Binder design against a DUF4258 domain-containing protein from Planctomycetota, mutation by mutation

The residue that stands out at this site is a tyrosine: it sits in a strand, while nearly everything around it belongs to helices or loops. The target is a DUF4258 domain-containing protein from Planctomycetota, and the binder is a 67-residue helical minibinder. The structures and the binding effects below all come from computer prediction; none was measured in a laboratory.

Target sequence: MATRDEVVGFLSLFKGCLMLERYDVRDREKNRQALIDLDIAPQERREVLLGLEPEDYVAGPKPDDTDHTKDVWEFGTSLEGTEVYVKLRVVKDPNKSTVYRALVWSFHPAEYPMDYPLRGGGS

Starting binder: QNYSAPERLYRLQKRHMADFRRLFKKLAKGDVDPEKEIRAFIKKLGMDEAEAKALRKLLKDLYGIDQ

Folding the sequences together gives this model.
């Protein structure tokens, strides 16, 4: 489980990658179907991702369920009353290893309840 | 009160998204002196030393810019 400072650091870098258009969305059926199910265009998905907050943090960095060599960060957000599961990576760019690129590993309606460890009344 | 420098940078990035996007695009284009642009940006936003250090770390990760 990450600290709040680790989460904000990740989000700063992730959003920087988005602002530079230095990102990819993993080509998989759940990600493609999510745009239909949520009735949004790819640009709207980008705006949702730019709006992520530390309080939206769920878990990570942790190994991905299906590829244990890859660490993922999990977030949850709400889009018009639908809870959306978000799984992200920020990795060294394969063409220039001194810089980073973002990967949207998952973006689709949540299939299970999520916990938000940075939310709560205490701060 | 006691937000860390990473938190304060994140909040600046969110509040001043247009300014950050503009800086990022200038640095990506590469026809400017990066250090001159970064110093001007720090001054424009009134960033303190710790915030500026956090910014430079972010820019290193995004562009490979060293001091």
């Amino acid at each position: 489980m990450a600290t709040r400072d680790e989460v904000v650091g990740f989000l700063s870098l992730f959003k920087g990658c988005l602002m530079l258009e230095r990102y990819d969305v993993r080509d998989r059926e759940k990600n493609r179907q999510a745009l239909i199910d949520l009735d949004i265009a790819p640009q709207e998905r980008r705006e949702v991702l730019l709006g992520l907050e530390p309080e939206d943090y769920v878990a990570g960095p942790k190994p991905d369920d299906t590829d244990h060599t890859k660490d993922v960060w999990e977030f949850g957000t709400s889009l018009e009353g639908t809870e959306v599961y978000v799984k992200l990576r920020v990795v060294k760019d394969p063409n220039k290893s001194t810089v980073y690129r973002a990967l949207v590993w998952s973006f689709h309606p949540a299939e299970y309840p999520m916990d938000y460890p940075l939310r709560g009344g205490g701060s | 009160q006691n937000y860390s420098a990473p938190e304060r940078l994140y909040r600046l990035q969110k509040r001043h998204m247009a300014d950050f996007r503009r800086l990022f695009k200038k640095l990506a284009k590469g026809d400017v002196d990066p250090e001159k642009e970064i110093r001007a940006f720090i001054k424009k936003l009134g960033m303190d030393e710790a915030e500026a250090k956090a910014l430079r770390k972010l820019l290193k990760d995004l562009y490979g810019i060293d001091q």

That tyrosine is the target's Tyr100. Near it lies a greasy helical surface that includes target Val8, Leu11, Leu13, Cys17, Met19 and Leu20, with charged residues such as Arg4, Asp5, Lys15 and Glu53 also in reach. The starting binder covered this with helices 1, 2 and 4. Helix 1 supplied Glu7, Tyr10, Gln13 and Lys14, helix 2 supplied Met17 and Phe24, and helix 4 supplied Leu58, Asp61, Leu62 and Tyr63. Each design below changed the incumbent, meaning the best design so far, and replaced it only if predicted to bind better.

1. The first design carried one mutation, Tyr10 to Lys, in the middle of binder helix 1. Tyr10 packed on target Val8, Leu11, Lys15 and Pro54, and hydrogen-bonded to Lys15, Glu53 and the backbone of Leu52. Scored in the model, Tyr10 to Lys. Verdict: a large predicted loss. The starting design stayed the incumbent. The model gave no trustworthy placement for the new lysine, so there are no contacts to compare. A likely reason is that a charged, flexible chain replaced an aromatic ring on a largely greasy patch.

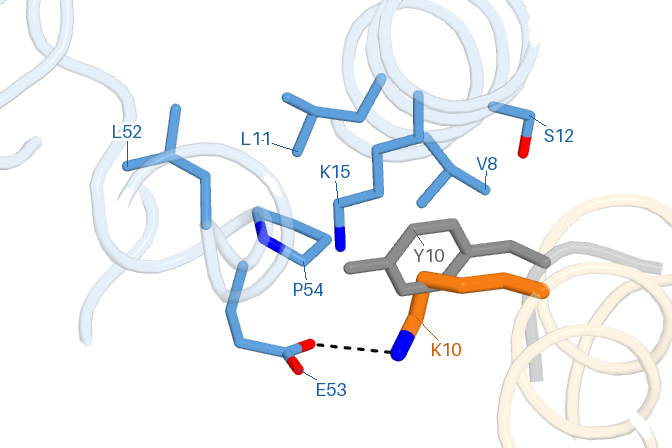
Binder Tyr10 to Lys, with the old side chain in gray, the new one in orange and target residues including Val8, Lys15, Glu53 and Pro54 in blue. Dashes in these pictures mark polar contacts in a single prediction; the text counts only contacts that most of the models share.

2. Next came two mutations on helix 1, Glu7 to Asp and Lys14 to Met. Glu7 formed a salt bridge with target Arg4, although it also sat near the like-charged Asp5. Lys14 packed on target Glu53 and formed a salt bridge with it. With both mutations in place, predicted binding to the target was weaker than for the incumbent, which stayed. Asp7 kept the salt bridge with Arg4, while Met14 packed on target Lys15 instead of Glu53. An uncharged methionine cannot pair with Glu53, which may explain part of the drop, but the two changes were not separated.

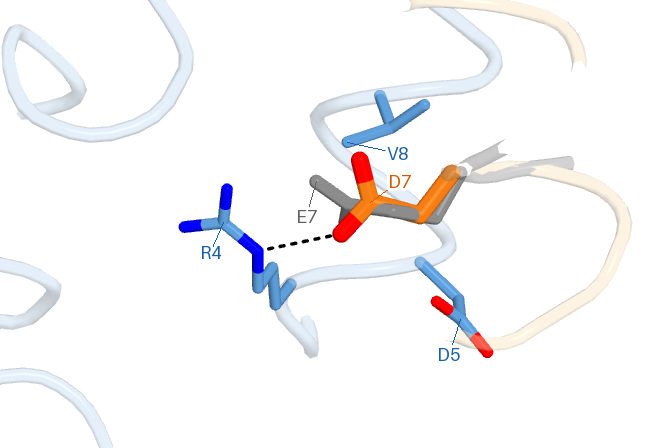
Binder Glu7 to Asp, shown with target Arg4, Asp5 and Val8.

3. This design combined Glu7 to Leu with Arg21 to Leu on helix 2. Glu7 had its salt bridge with target Arg4, and Arg21 made only slight contact with target Met19. The double mutant was predicted to bind more weakly than the incumbent, so the incumbent was kept. Leu7 only grazed target Arg4 and Val8. Leu21 did pack on Met19, but elsewhere Phe24 lost its packing on target Gly16 and Leu62 lost its packing on target Leu20. Losing the charge that paired with Arg4 is a plausible contributor, though the pair hides each mutation's share.

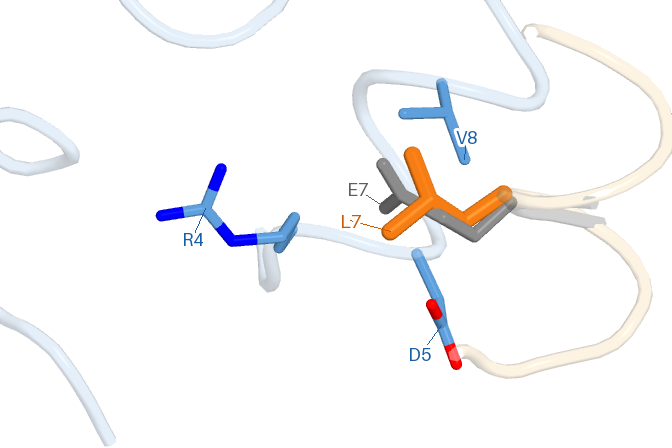
Binder Glu7 to Leu, shown with target Arg4, Asp5 and Val8.

4. Here the mutations were Gln13 to Met on helix 1 and Asp61 to Met on helix 4. Gln13 packed on target Ser12 and hydrogen-bonded to both its side chain and its backbone. Asp61 packed on target Leu13 and Tyr100 and shared a backbone-to-backbone hydrogen bond with Tyr100. With the two methionines, predicted binding came out stronger than for the incumbent, and this design took over. Met13 still packed on Ser12 without the hydrogen bonds, and Met61 still packed on Leu13 and Tyr100. Swapping a charged residue for a greasy one beside Leu13 and Tyr100 probably suited that surface, but the gain belongs to the pair.

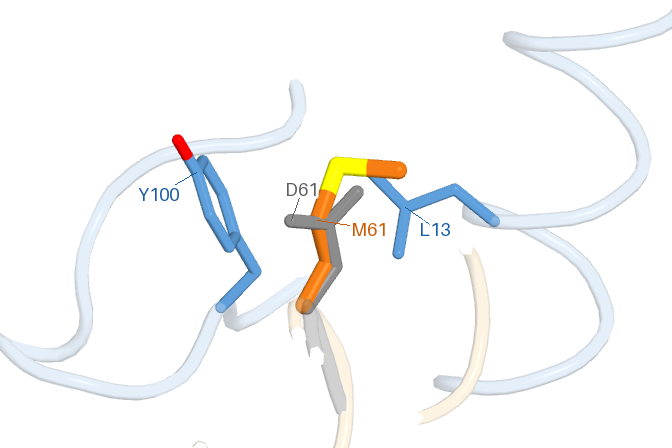
Binder Asp61 to Met, shown with target Leu13 and Tyr100.

5. Two helix 1 mutations followed, Glu7 to Ile and Met13 to Tyr. Glu7 again held the salt bridge with target Arg4, and Met13 packed on target Ser12. Scored in the model, the pair. Verdict: a predicted loss, and the incumbent stood. Ile7 packed on target Arg4 and Val8. Tyr13 packed on target Ser12 and Met19 and hydrogen-bonded to the backbone of Ser12 and Gly16. Contacts were therefore gained while predicted binding fell. The missing negative charge opposite Arg4 may matter, but the contacts do not settle it.

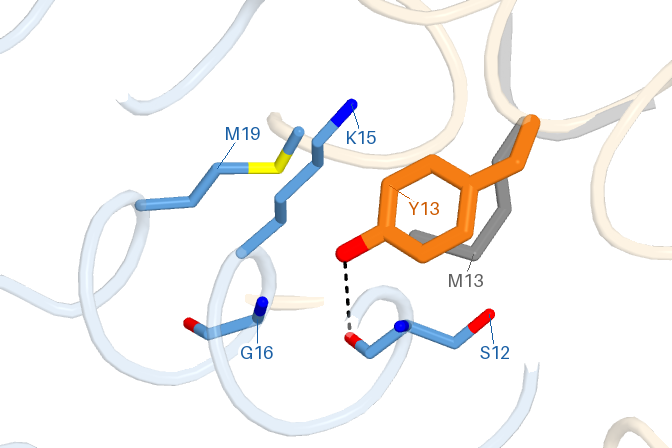
Binder Met13 to Tyr, shown with target Ser12, Lys15, Gly16 and Met19.

6. This one paired Met13 to Thr with Leu58 to Ser on helix 4. Met13 packed on target Ser12, and Leu58 packed on target Ser12 and Leu13. With these mutations in place, binding was predicted to be far weaker than for the incumbent, which was retained. Thr13 made only slight contact with target Met19, and Ser58 had no steady contact with the target. Arg21 gained a salt bridge with target Glu47, while Tyr10 lost its hydrogen bond to target Lys15. Threonine's smaller side chain offers less to pack with, a possible part of the cause, but the pair was not split.

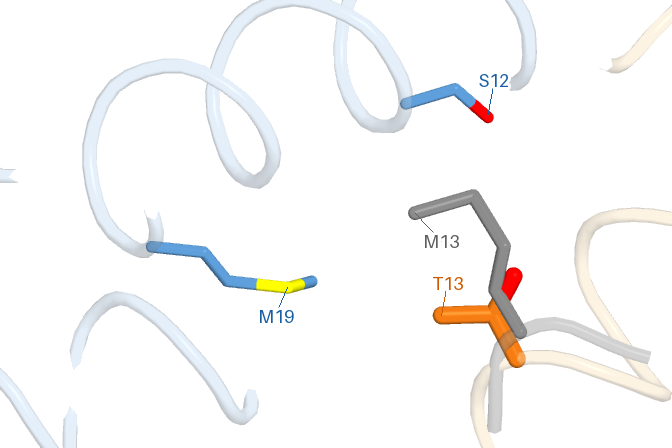
Binder Met13 to Thr, shown with target Ser12 and Met19.

7. Tyr10 to Asp was combined with Met61 to Lys. Tyr10 packed on target Val8, Lys15 and Pro54 and hydrogen-bonded to Lys15, Glu53 and the Leu52 backbone; Met61 packed on target Leu13 and Tyr100. The variant was predicted to bind much more weakly than the incumbent, which stayed in place. Asp10 formed a salt bridge with target Lys15 but lost the packing on Val8 and Pro54. Lys61 still packed on Leu13 and Tyr100. The likeliest reason is that one salt bridge did not repay the loss of the aromatic ring, though Lys61 may have contributed.

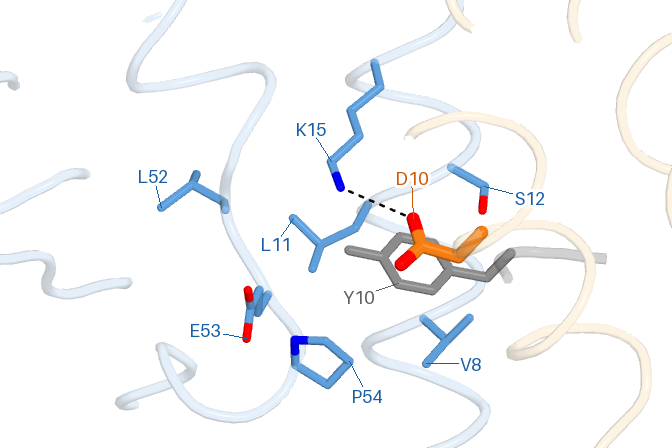
Binder Tyr10 to Asp, shown with target Val8, Leu11, Ser12, Lys15, Leu52, Glu53 and Pro54.

8. The next pair was Tyr10 to Phe and Lys25 to Gln, the latter on helix 2. Tyr10 had the packing and hydrogen bonds just described, and Lys25 made only slight contact with target Met19 and Leu20. With these two mutations, predicted binding came out stronger than for the incumbent, and the design was carried forward. Phe10 gave up the hydrogen bonds but packed on target Val8, Leu11, Lys15, Glu53 and Pro54. Gln25 touched Met19 and Leu20 as lightly as the lysine had. Phenylalanine keeps the ring without a polar group to satisfy, which may help here, but Lys25 to Gln could share the credit.

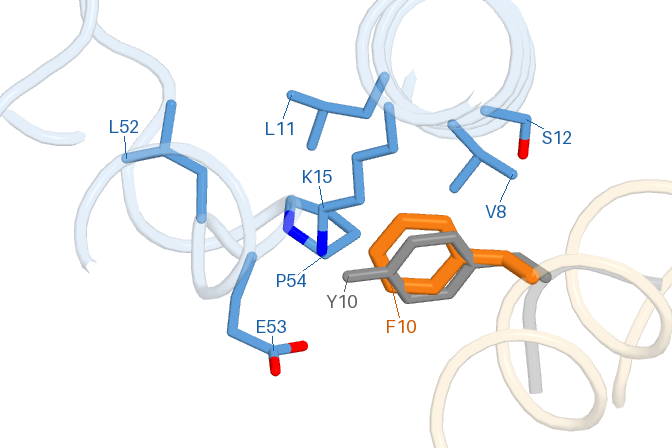
Binder Tyr10 to Phe, shown with target Val8, Leu11, Ser12, Lys15, Leu52, Glu53 and Pro54.

9. Helix 4 then took two neighbouring mutations, Met61 to Phe and Leu62 to Lys. Met61 packed on target Leu13 and Tyr100 and had a backbone hydrogen bond with Tyr100. Leu62 packed on target Leu13, Gly16, Cys17 and Leu20, and its backbone hydrogen-bonded to Arg22. Scored in the model, the pair. Verdict: a large predicted loss, with no change of incumbent. Phe61 kept only the backbone hydrogen bond to Tyr100, and Lys62 kept only the packing on Leu13. A charged chain is a poor match for the greasy pocket Leu62 had filled, a likely factor, though Phe61 changed too.

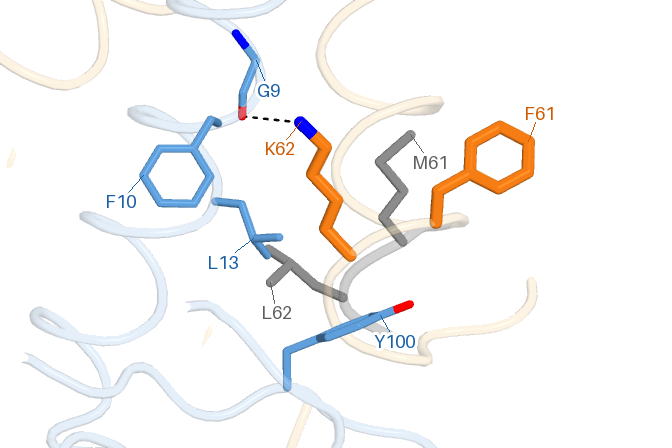
Binder Met61 to Phe and Leu62 to Lys, with the old binder laid onto the new pose and target Gly9, Phe10, Leu13 and Tyr100 drawn.

10. Phe10 to Arg was tested alone. Phe10 packed on target Val8, Leu11, Lys15, Glu53 and Pro54. With arginine in place, predicted binding to the target was weaker than for the incumbent, which was kept. Arg10 packed on target Val8 and Pro54 only and sat close to the like-charged Arg4. Met13 also lost its packing on target Ser12. The likely reason is a positive charge brought near another one, with less greasy packing in return.

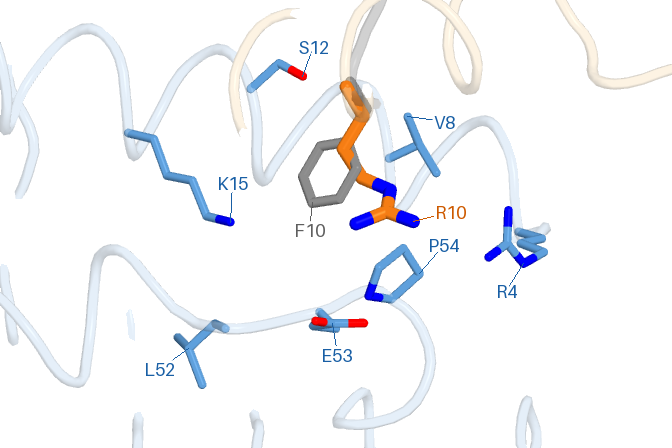
Binder Phe10 to Arg, shown with target Arg4, Val8, Ser12, Lys15, Leu52, Glu53 and Pro54.

11. Another single mutation was Met17 to Arg, at the start of helix 2. Met17 packed on target Met19. The variant was predicted to bind on par with the incumbent, and so was not carried forward. Arg17 left Met19, formed a salt bridge with target Glu47 and packed on target Leu50. The new charge pairing may roughly have offset the lost greasy contact.

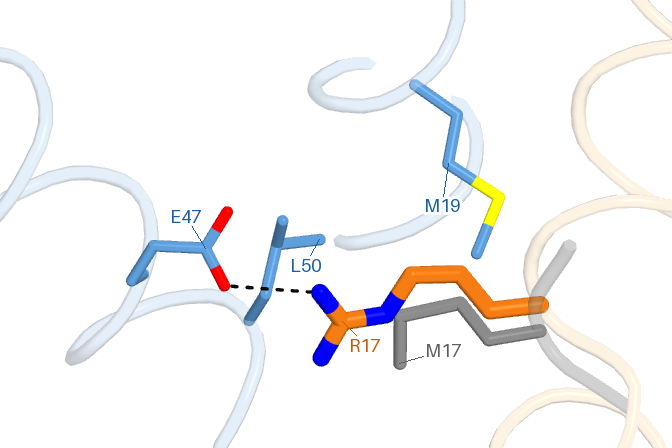
Binder Met17 to Arg, shown with target Met19, Glu47 and Leu50.

12. Pro6 to Phe, near the start of helix 1, was joined with Met61 to Phe. Pro6 made only slight contact with target Val8, while Met61 packed on target Leu13 and Tyr100 with the backbone hydrogen bond to Tyr100. With both phenylalanines, predicted binding came out far weaker than for the incumbent, which remained. Phe6 touched Val8 as lightly as before. Phe61 packed on Leu13 and Tyr100, but its backbone bond to Tyr100 was gone. These contacts do not explain so large a drop.

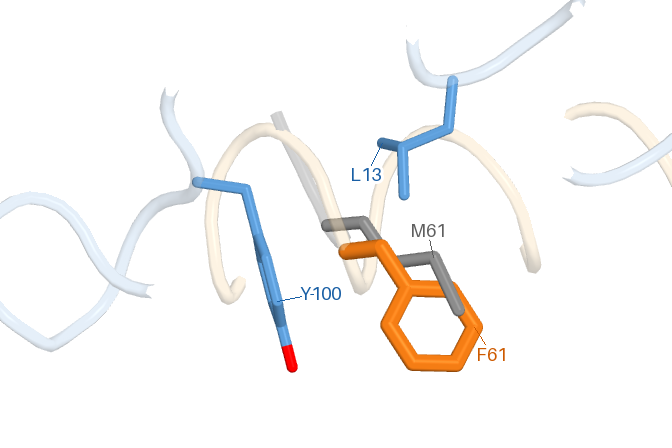
Binder Met61 to Phe, shown with target Leu13 and Tyr100.

13. This design held Phe24 to Met on helix 2 and Leu62 to Asp on helix 4. Phe24 packed on target Gly16, Met19 and Leu20; Leu62 packed on target Leu13, Gly16, Cys17 and Leu20, with its backbone hydrogen-bonded to Arg22. Scored in the model, the pair. Verdict: a large predicted loss, and the incumbent held. Met24 lost Gly16 but kept Met19 and Leu20. Asp62 kept only Leu13. A short, charged side chain in a greasy pocket is a likely contributor, with the share of Phe24 to Met unknown.

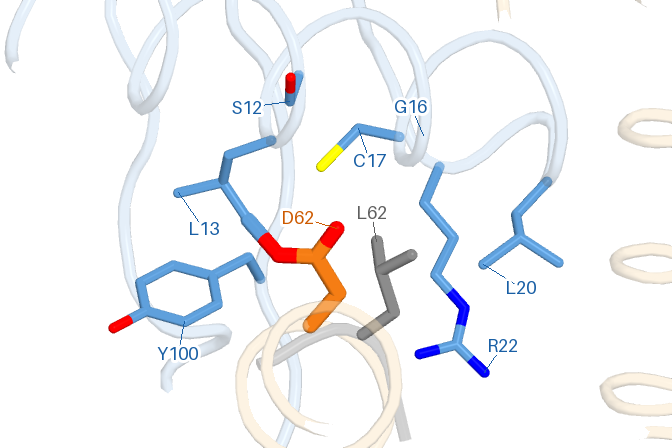
Binder Leu62 to Asp, shown with target Ser12, Leu13, Gly16, Cys17, Leu20, Arg22 and Tyr100.

14. Leu62 to Asp appeared again, now with Phe10 to Leu. Phe10 packed on target Val8, Leu11, Lys15, Glu53 and Pro54, and Leu62 had the contacts listed above. With these mutations in place, predicted binding was weaker than for the incumbent, which was kept. Leu10 still packed on Val8, Leu11, Lys15 and Pro54, and added Ser12. Asp62 held Leu13 and Gly16 but lost Cys17, Leu20 and the backbone bond to Arg22. The charge at 62 is again a reasonable suspect, but losing the ring at 10 cannot be excluded.

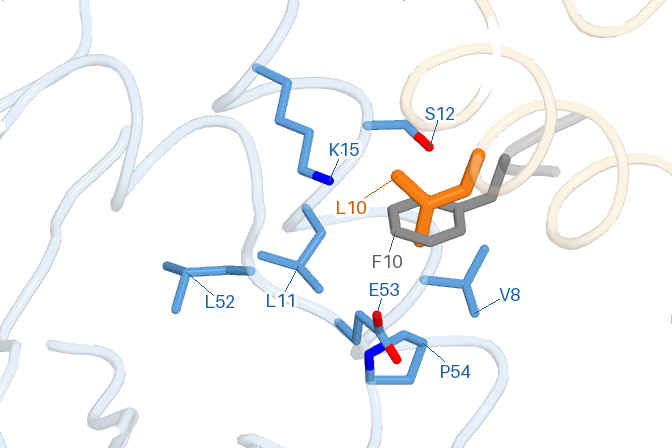
Binder Phe10 to Leu, shown with target Val8, Leu11, Ser12, Lys15, Leu52, Glu53 and Pro54.

15. Tyr63 to Val, on helix 4, was made alone. Tyr63 packed on target Leu20. The valine variant was predicted to bind more strongly than the incumbent, and it became the new one. Val63 made only slight contact with target Leu20 and Val99. The predicted gain came with less contact, not more, so the contacts do not explain it.

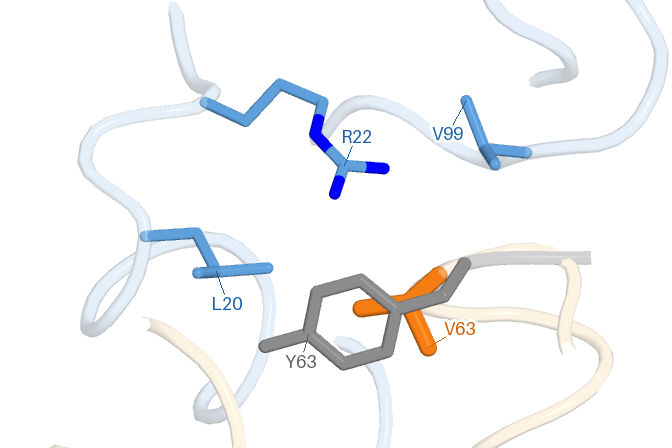
Binder Tyr63 to Val, shown with target Leu20, Arg22 and Val99.

16. Leu58 to Glu, also on helix 4, was tested by itself. Leu58 packed on target Ser12 and Leu13. With glutamate, predicted binding came out about equal to the incumbent, which stayed. Glu58 had no steady contact with the target. Elsewhere Leu9 began packing on target Ser12 and Phe20 on target Met19, while Phe10 lost target Lys15 and Met17 lost Met19. These small gains and losses may have roughly cancelled.

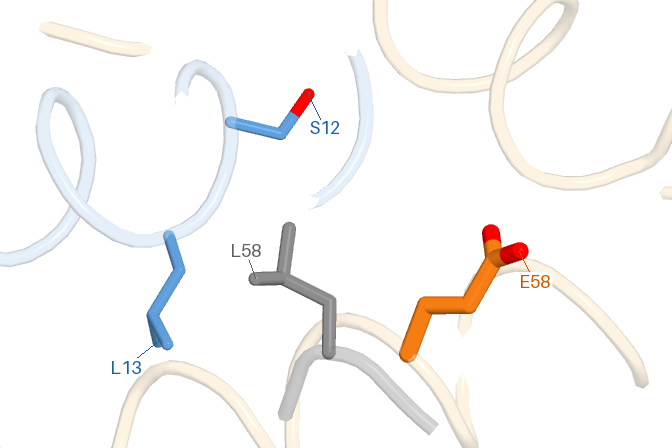
Binder Leu58 to Glu, shown with target Ser12 and Leu13.

The best design overall was therefore the one with Tyr63 to Val, which also carried Tyr10 to Phe, Gln13 to Met, Lys25 to Gln and Asp61 to Met. It was predicted to bind far better than the starting design.

Final binder: QNYSAPERLFRLMKRHMADFRRLFQKLAKGDVDPEKEIRAFIKKLGMDEAEAKALRKLLKMLVGIDQ

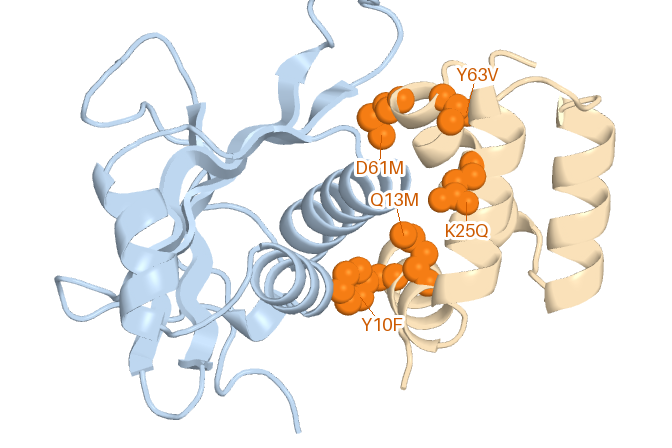
The whole final complex, with the target in pale blue, the binder in pale orange and the side chains that differ from the start as orange spheres.

What does this target want from a binder? At position 10, the predictions favor an aromatic ring against target Val8, Leu11 and Pro54. Phe was in the improved pair, while Lys and Arg each lost on their own. Asp and Leu also lost, but alongside other mutations.

At position 62, they favor a greasy side chain such as Leu against target Leu13, Gly16, Cys17 and Leu20. Every design with Lys or Asp there was predicted to be worse, always with a second mutation present. At position 61, beside Leu13 and Tyr100, Met is the best supported choice; designs with Lys or Phe fell sharply, again only in pairs.

At position 7, keeping Glu opposite target Arg4 looks sensible, since designs with Asp, Leu or Ile all lost, though never as single mutations. Met at position 13 was part of a gain, and designs with Tyr or Thr there lost. Lys14, facing target Glu53, and Phe24, on Gly16, Met19 and Leu20, are worth keeping, on thinner evidence.

Other positions look more forgiving. Position 17 accepted Met or Arg, and position 63 did better with a small Val than with Tyr. Position 58 accepted Leu or Glu, though a design with Ser there lost alongside Met13 to Thr. The main things to avoid are charge at position 10 and, with less certainty, charge at position 62. Nor is a longer contact list a reliable guide: Tyr13 came with more contacts in a losing design, and Val63 with fewer in a winning one.